How can a small protein grip a surface where large aromatic side chains lie among charged groups, many of them on loops? It has to cover nonpolar surface while leaving polar groups with partners or access to water. Here the surface belongs to the phycocyanobilin lyase CpcT homolog from Nostoc sp., and the binder is a nanobody (VHH). All structures and binding outcomes below are computed predictions, with no measurements behind them.

Target sequence: MSFSPQLVNLGNYLAGEFDNREQALGEPIWFVHLRLWQRPVDLFSDDSITLFAEQANIVNLDRPYRQRILRLMPAPDSETGLYVQYYMPKNPSALIGAGRHPDLLKTLTPQQLELLPGCVLSVSQQTVAPNSYQFTASPLPNTCCTFSYLENTVQVSLGFAVTETELHTYDKGIDQETGKATWGAIVGPYRYTKREQY

Starting nanobody: EVQLLESGGGEVQPGGSLRLSCAASGFIFSIAIMSWYRQAPGKQREWVSTIFIGGSTLYAESVKGRFTISRDNAKNTLYLQMSSLRAEDTAVYYCAKALNANDPFDEDYNSWGQGTLVTVKP

Computed backbone of the complex, before any changes:
Amino acid sequence: MSFSPQLVNLGNYLAGEFDNREQALGEPIWFVHLRLWQRPVDLFSDDSITLFAEQANIVNLDRPYRQRILRLMPAPDSETGLYVQYYMPKNPSALIGAGRHPDLLKTLTPQQLELLPGCVLSVSQQTVAPNSYQFTASPLPNTCCTFSYLENTVQVSLGFAVTETELHTYDKGIDQETGKATWGAIVGPYRYTKREQY
Amino acid sequence: EVQLLESGGGEVQPGGSLRLSCAASGFIFSIAIMSWYRQAPGKQREWVSTIFIGGSTLYAESVKGRFTISRDNAKNTLYLQMSSLRAEDTAVYYCAKALNANDPFDEDYNSWGQGTLVTVKP
Repeated sequence: MSFSPQLVNLGNYLAGEFDNREQALGEPIWFVHLRLWQRPVDLFSDDSITLFAEQANIVNLDRPYRQRILRLMPAPDSETGLYVQYYMPKNPSALIGAGRHPDLLKTLTPQQLELLPGCVLSVSQQTVAPNSYQFTASPLPNTCCTFSYLENTVQVSLGFAVTETELHTYDKGIDQETGKATWGAIVGPYRYTKREQY
Repeated sequence: EVQLLESGGGEVQPGGSLRLSCAASGFIFSIAIMSWYRQAPGKQREWVSTIFIGGSTLYAESVKGRFTISRDNAKNTLYLQMSSLRAEDTAVYYCAKALNANDPFDEDYNSWGQGTLVTVKP
């Protein structure tokens, strides 16, 4: 065992199947009823815990989107700090549905991923009860997270807060000129409850 | 019920201009993410442009610099100003409303208009 307890706990908290049913039923104008899968994958395992993530509208679970890789790792300049580095699959369509069917992830290699250098989060931990924590992840200072969508470069703001049973995500598109949210978690975080531990 | 009614299509010479309009009803227009799509004969429907709640816009590479999407929230109307038109722009153009602010990218959940035909002569 070479991983810190903080890294292992973060990985366990994030690994799972999530749903925001209560939020979507209560605030349907602003929040889509989504299923989110965050599935462990055997990548960078010498120093990292890595997850594959995708999500779907509940009305069509067979059409998930936003395939992405989260690499959880020790911060390079801290003995106890954690980072989350994002990658995109170079061919996301080959991985559609891998959240529900993790056998699709067994052959995934680092060469099939594109590192997103500005898409890195700094993670802090707060003890909320004995052996129970909240992890909060926010963008590393002086970084700008961008990705390609429909041949455009778009800016996003990523972030989350996670406990053993709940995941709040703050992911949203950002207008580079105004700083205003354009899509995603415009009025507040998506509030997921974990449905299944992976 | 969401209703989207496109107009402004027609026949034009290469290099010409057209302005498409989409009259919207049945939802709160000012907080909707709106898009234009097009479908040429025998081809799959393709995304053209999106305008977001705050007025930010995205364009397909094939139309950048030639097309401008805009909206008038007071009139519940979406526009597409097309200029420097080319033969490959010939298509039926569709107005689309995203289901909500989180799913602007999945066209299967869009509400659609009936389309308006744009023909650019060879």

Numbering runs sequentially along each chain, not by an antibody scheme. Replacements are always in the binder, whose binding loops are CDR1, CDR2 and CDR3. Each variant is built on and compared with the reference, the best design so far, beginning with the starting nanobody.

## Variant 1: I53L

Q: Does moving a side-chain branch matter, as I53L does in CDR2?

A: Yes, the variant is predicted to bind better and becomes the reference. Isoleucine only grazes target I186, whereas leucine rests against it, although binder N100 loses contact with target V32. Branching farther from the backbone may suit this position.

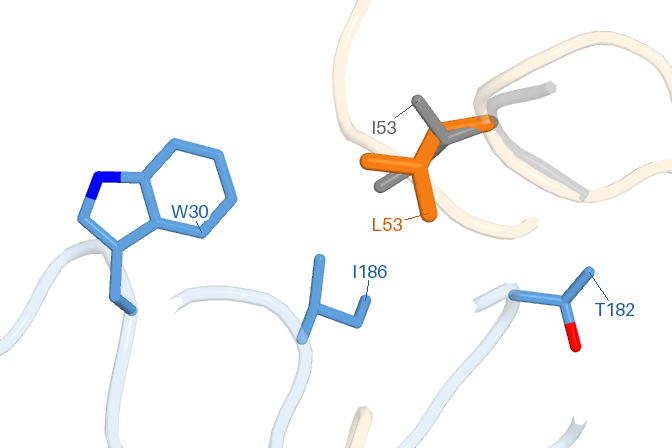
I53L near target W30, T182 and I186, with the old side chain gray, the new one orange and target residues blue. In every panel, a dashed line is a polar contact in that particular model; some don't hold up in repeat predictions, and the text doesn't count them.

## Variant 2: A101L and D103F

Q: What happens when A101L and D103F add nonpolar bulk to CDR3?

A: The pair is predicted to bind far better, and both replacements enter the reference. L101 keeps the backbone hydrogen bond to target G184 and adds contact with target W30 and I186. Where D103 meets target Y65, F103 also reaches target R66 and W183. Between them, binder N102 trades hydrogen bonds to target Y65 and R66 for one to the G184 backbone. Covering more nonpolar surface is a plausible cause, but this variant alone cannot divide the credit.

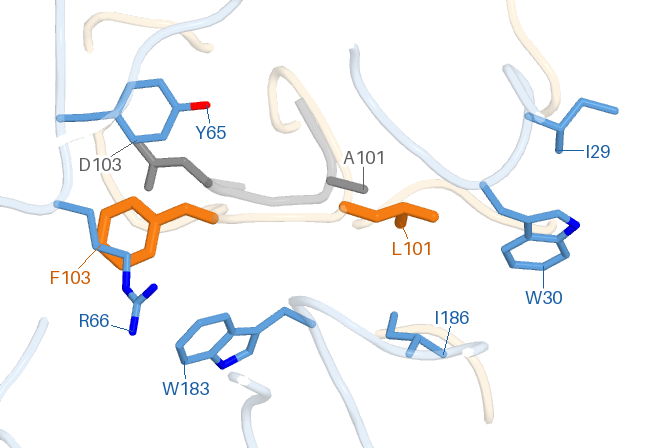
A101L and D103F with target W30, Y65, R66, W183 and I186.

## Variant 3: I31Y and L53F

Q: How do two aromatic replacements fare, I31Y in CDR1 and L53F in CDR2?

A: Predicted binding is about the same, so the reference stands. Y31 lies against target W30, as isoleucine does. F53 reaches target W30 and I186, whereas L53 has no consistent partner in this reference. Losses elsewhere, including the hydrogen bond from binder S56 to target D175, may offset that gain.

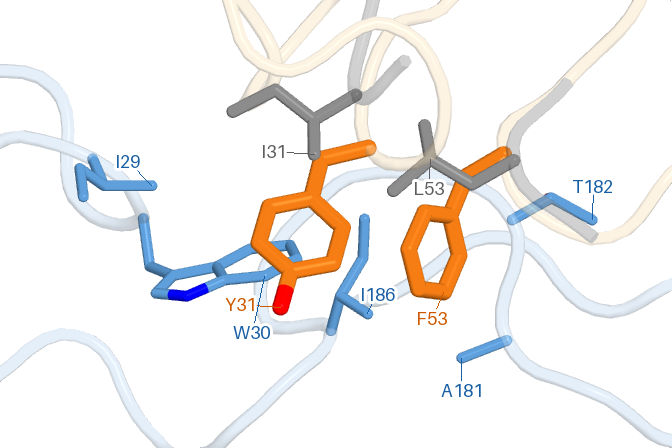
I31Y and L53F with target I29, W30, T182 and I186.

## Variant 4: N110F

Q: What does a phenyl ring do late in CDR3, with N110F?

A: The variant is predicted to bind much like the reference and is set aside. Neither side chain holds a contact with the target, so the ring probably has nothing there to cover.

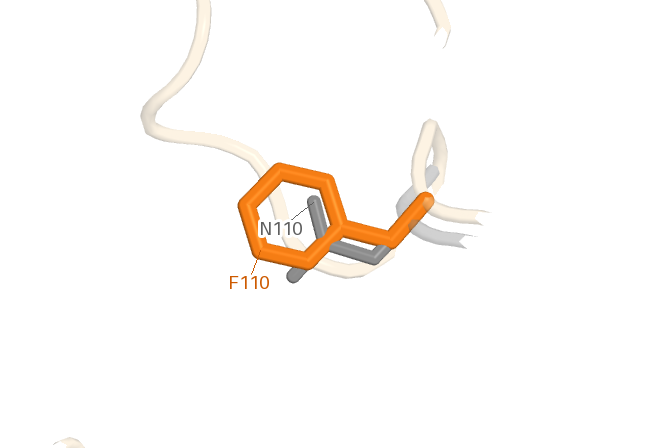
N110F, with no target residue close enough to be drawn.

## Variant 5: N102W

Q: What follows when N102W puts the largest side chain in the middle of CDR3?

A: Predicted binding hardly changes, and N102 stays. Asparagine hydrogen-bonds to target Q55 and touches target Y190. Tryptophan spreads across both, extends to target V32 and L34, and hydrogen-bonds to target Y65 instead. However, binder I31 and I33 lose their hold on target W30 and W183, so the local gain may be paid for in CDR1.

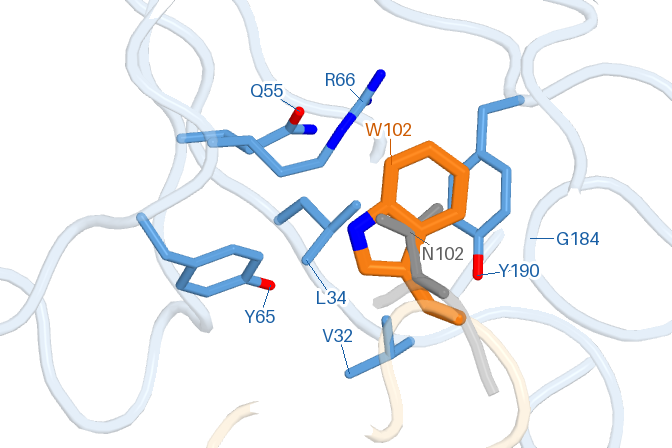
N102W among target V32, L34, Q55, Y65 and Y190.

## Variant 6: L101N

Q: How does CDR3 respond to L101N, a polar replacement of similar size?

A: This variant is predicted to bind about equally well, and the reference keeps leucine. Asparagine gives up target W30 but retains the contact with target I186 and the backbone bond to target G184. A strictly nonpolar side chain seems unnecessary here.

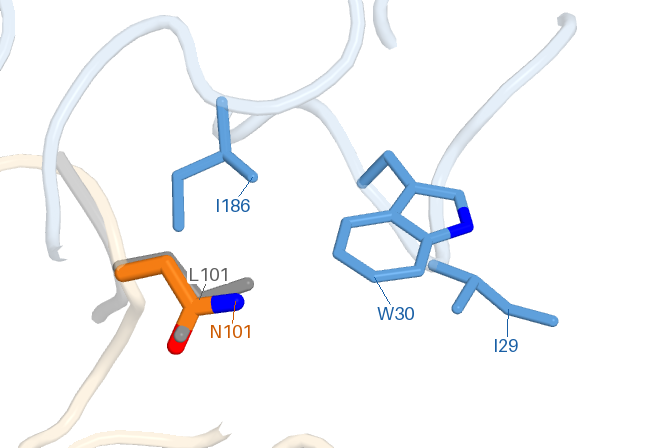
L101N beside target I29, W30 and I186.

## Variant 7: L53R

Q: What is the effect of a positive charge in CDR2, through L53R?

A: Expected binding stays level, and the reference is unchanged. Arginine reaches target W30, which leucine does not, while binder I31 loses that same partner. One contact may simply substitute for another.

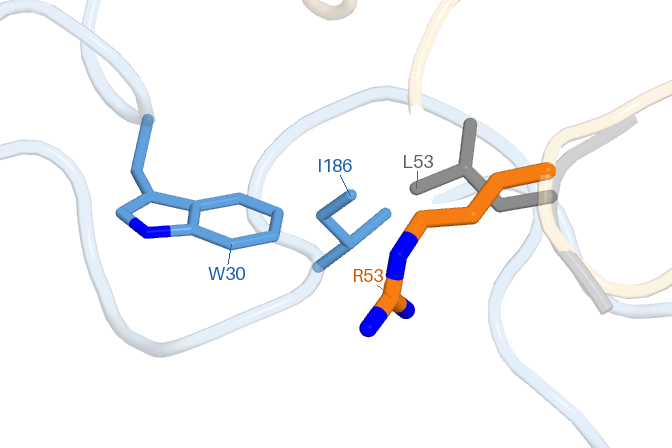
L53R beside target W30 and I186.

## Variant 8: N100H and N110F

Q: What comes of combining N100H with N110F in CDR3?

A: The pair is predicted to bind neither better nor worse, and is not kept. N100 touches target V32, while H100 also meets target W30 and F31 and hydrogen-bonds to the target backbone at P28, I29 and V32. F110 again finds no lasting partner. The new bonds may only repay the cost of displacing water and of losing binder N102's backbone bond to target G184.

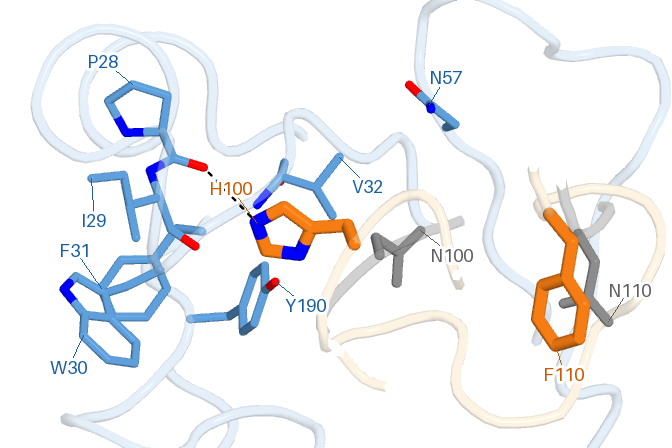
N100H and N110F, with target P28, I29, W30, F31 and V32.

## Variant 9: F103E

Q: What happens when F103E exchanges a CDR3 ring for an acid?

A: The variant is predicted to bind worse, so F103 remains. Glutamate still touches target Y65 but loses the ring's contacts with target R66 and W183. An acid might look attractive near arginine, yet a flat ring, able to lie against both arginine and aromatic neighbours, appears to suit this spot better.

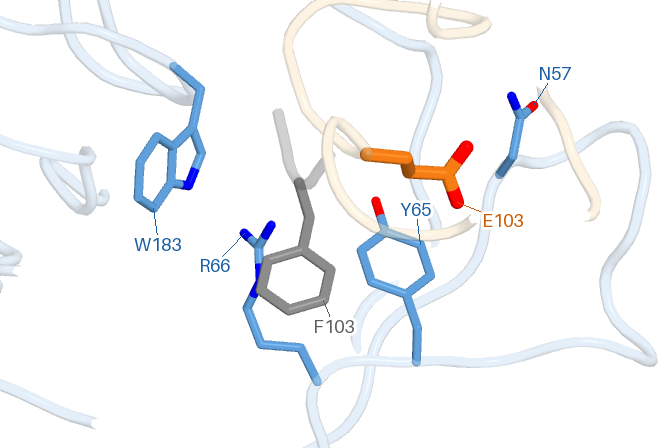
F103E with target Y65, R66 and W183.

## Variant 10: I28Y

Q: Does the longer reach of I28Y in CDR1 make a difference?

A: Predicted binding is essentially unchanged, and I28 stays. Tyrosine settles against target I29, which isoleucine only brushes, but binder L101 loses target W30. The added contact may be too peripheral to tip the balance.

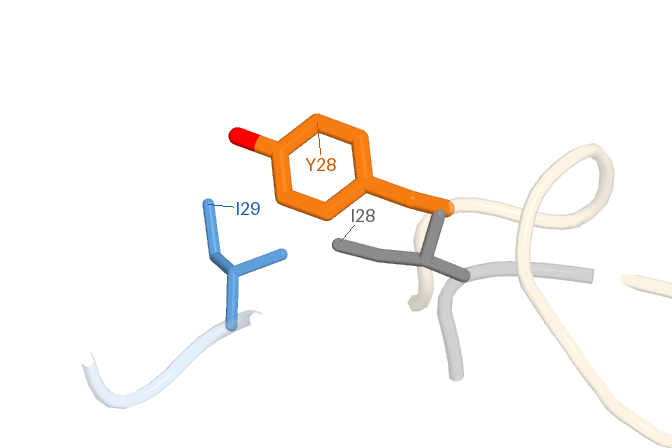
I28Y beside target I29.

## Variant 11: I33Y

Q: And the same exchange farther along CDR1, I33Y?

A: This one is predicted to bind worse and is dropped. Tyrosine keeps isoleucine's contact with target W183 and adds a hydrogen bond to the backbone of target G184. Meanwhile, binder N102 loses its own bond to G184, and binder F103 parts from W183. The larger side chain may compete with CDR3 for the same target loop.

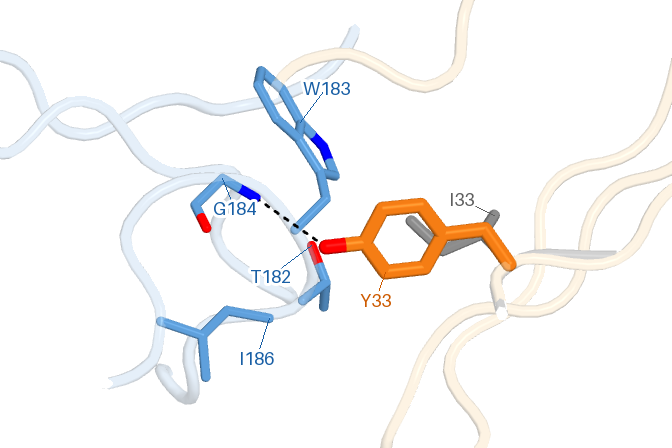
I33Y with target T182, W183, G184 and I186.

## Variant 12: F103Y and Y109W

Q: How do F103Y and Y109W, two ring-for-ring replacements in CDR3, compare with the reference?

A: Together they are predicted to bind about as well, and neither is carried forward. Y103 preserves the contacts with target Y65, R66 and W183. W109 gives up tyrosine's contact with target Y65 and its bond to the target R63 backbone, lying instead against target N57, V59 and N60. Both positions seem to accept another ring, though opposing effects could cancel.

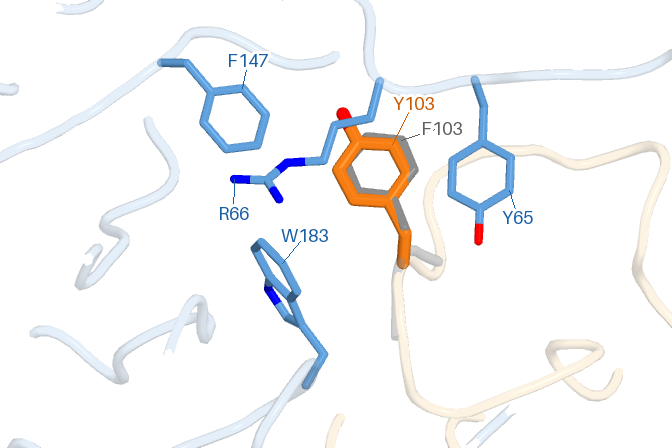
F103Y among target Y65, R66, F147 and W183.

## Variant 13: F52L

Q: What results when F52L replaces a CDR2 ring with a branched chain?

A: The variant is predicted to bind better and takes over as the reference. Leucine touches target T182 and W183, just as phenylalanine does. The gain appears next door, where binder L53 now rests on T182 and forms a backbone-to-backbone hydrogen bond with it. The smaller side chain may let the two loops approach more closely.

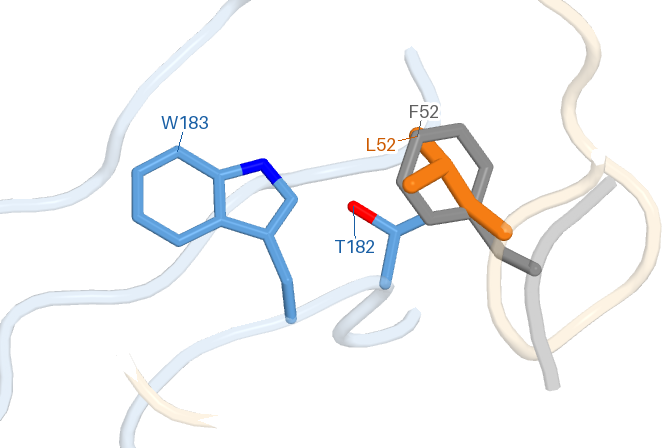
F52L beside target T182 and W183.

## Variant 14: F103D

Q: What does F103D show by restoring the starting aspartate in CDR3?

A: It is predicted to bind worse, and the reference holds. Here F103 contacts target Y65, R66 and Y149, while aspartate keeps only Y65. Binder N102 regains hydrogen bonds to target Y65 and R66, apparently without making up the loss. This isolates one replacement from variant 2 and supports a contribution from the ring itself.

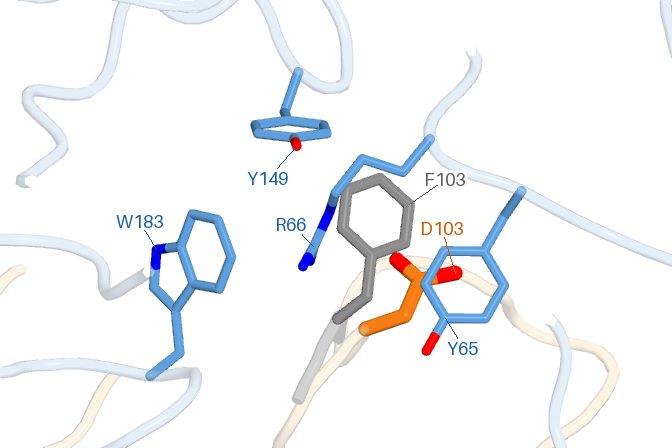
F103D with target Y65, R66, Y149 and W183.

## Variant 15: L101A

Q: What about L101A, which restores the starting alanine in the same loop?

A: The variant is predicted to bind worse, so L101 is retained. Its direct contacts do not explain why, since in this comparison both residues make only the backbone bond to target G184. Elsewhere, binder D108 loses its salt bridge to target R63. Because asparagine is tolerated at position 101, a side chain larger than a methyl group may help support the loop's shape.

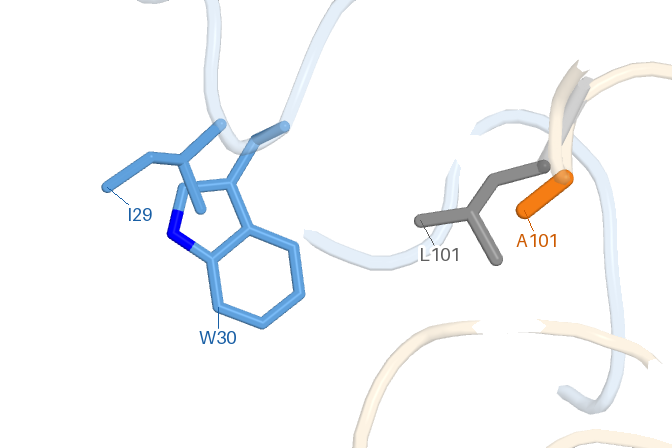
L101A near target I29 and W30.

## Variant 16: Y59H and N102V

Q: How does Y59H in CDR2 fare alongside N102V in CDR3?

A: The combination is predicted to bind worse and is left behind. H59 keeps the backbone hydrogen bond to target N152. V102 still touches target L34 and Y190 and adds Y65, but cannot reproduce asparagine's bond to target Q55. The salt bridge from binder D108 to target R63 also disappears. These polar losses may matter, though neither replacement can be blamed alone.

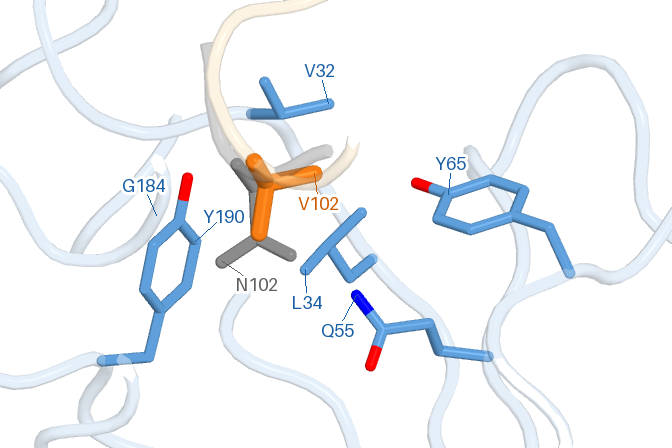
N102V among target L34, Q55, Y65 and Y190.

## Variant 17: L99R

Q: Does a charge near the start of CDR3, from L99R, change anything?

A: Predicted binding stays about the same, and so does the reference. Leucine only skims target V32, and arginine finds no regular partner. This side chain probably contributes little directly to the interface.

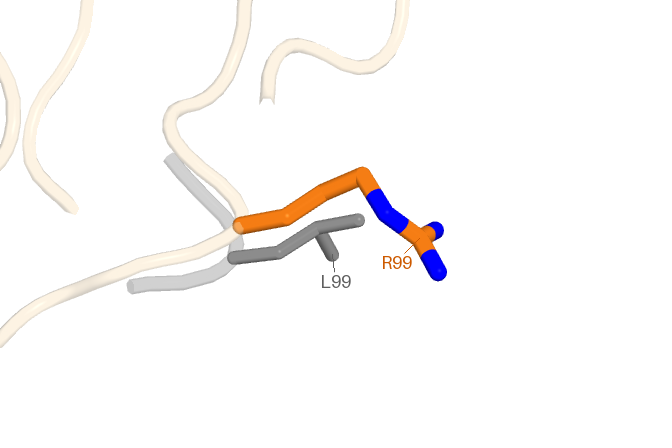
L99R, with no target residue near enough to be shown.

## Variant 18: D108E

Q: What happens when D108E lengthens a CDR3 acid by one carbon?

A: The variant is predicted to bind worse, so D108 stays. Glutamate keeps the salt bridge to target R63 and also lies against that residue, so the local contacts do not account for the result. Hydrogen bonds are lost elsewhere, from binder S56 to target D175 and from binder N100 to target Y65. Accommodating the longer chain may shift the binder.

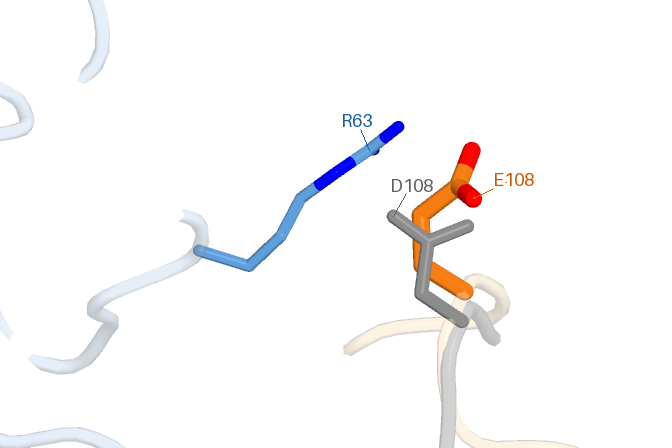
D108E beside target R63.

## The final design

Variant 13 is the best overall. It carries F52L, I53L, A101L and D103F, is predicted to bind far better than the start, and has a confidently modelled interface.

Final sequence: EVQLLESGGGEVQPGGSLRLSCAASGFIFSIAIMSWYRQAPGKQREWVSTILLGGSTLYAESVKGRFTISRDNAKNTLYLQMSSLRAEDTAVYYCAKALNLNFPFDEDYNSWGQGTLVTVKP

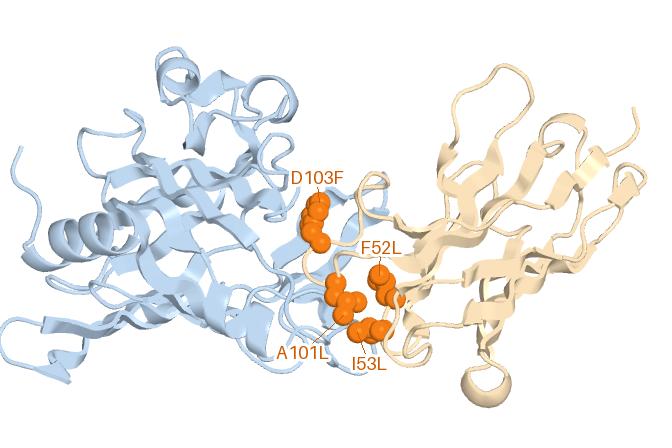
The whole final complex, with the target pale blue, the binder pale orange and side chains that differ from the start as orange spheres.

## What this target wants from a binder

The predictions favor a CDR3 that covers the target's aromatic surface. Binder position 103 does best with a ring against target Y65 and R66, either phenylalanine or, apparently, tyrosine. Position 101 bonds through its backbone to target G184 and prefers a medium-sized side chain such as leucine or asparagine. Binder P104 and F105 lie against target W183, though neither is varied here.

In CDR2, the predictions favor leucine over phenylalanine at 52 and over isoleucine at 53, with the backbone of 53 paired to target T182. In CDR1, binder I31 and I33 cover target W30 and W183. Polar contacts complete the modelled interface, including binder D108 with target R63, binder N102 with target Q55 and binder S56 with target D175.

The predictions disfavor an acid at binder position 103, alanine at 101, tyrosine at 33, glutamate at 108, and Y59H combined with N102V. Extra bulk at 28, 102 or 110 brings no expected gain. They favor side chains that fit their own spot while leaving the neighbouring loops' contacts intact.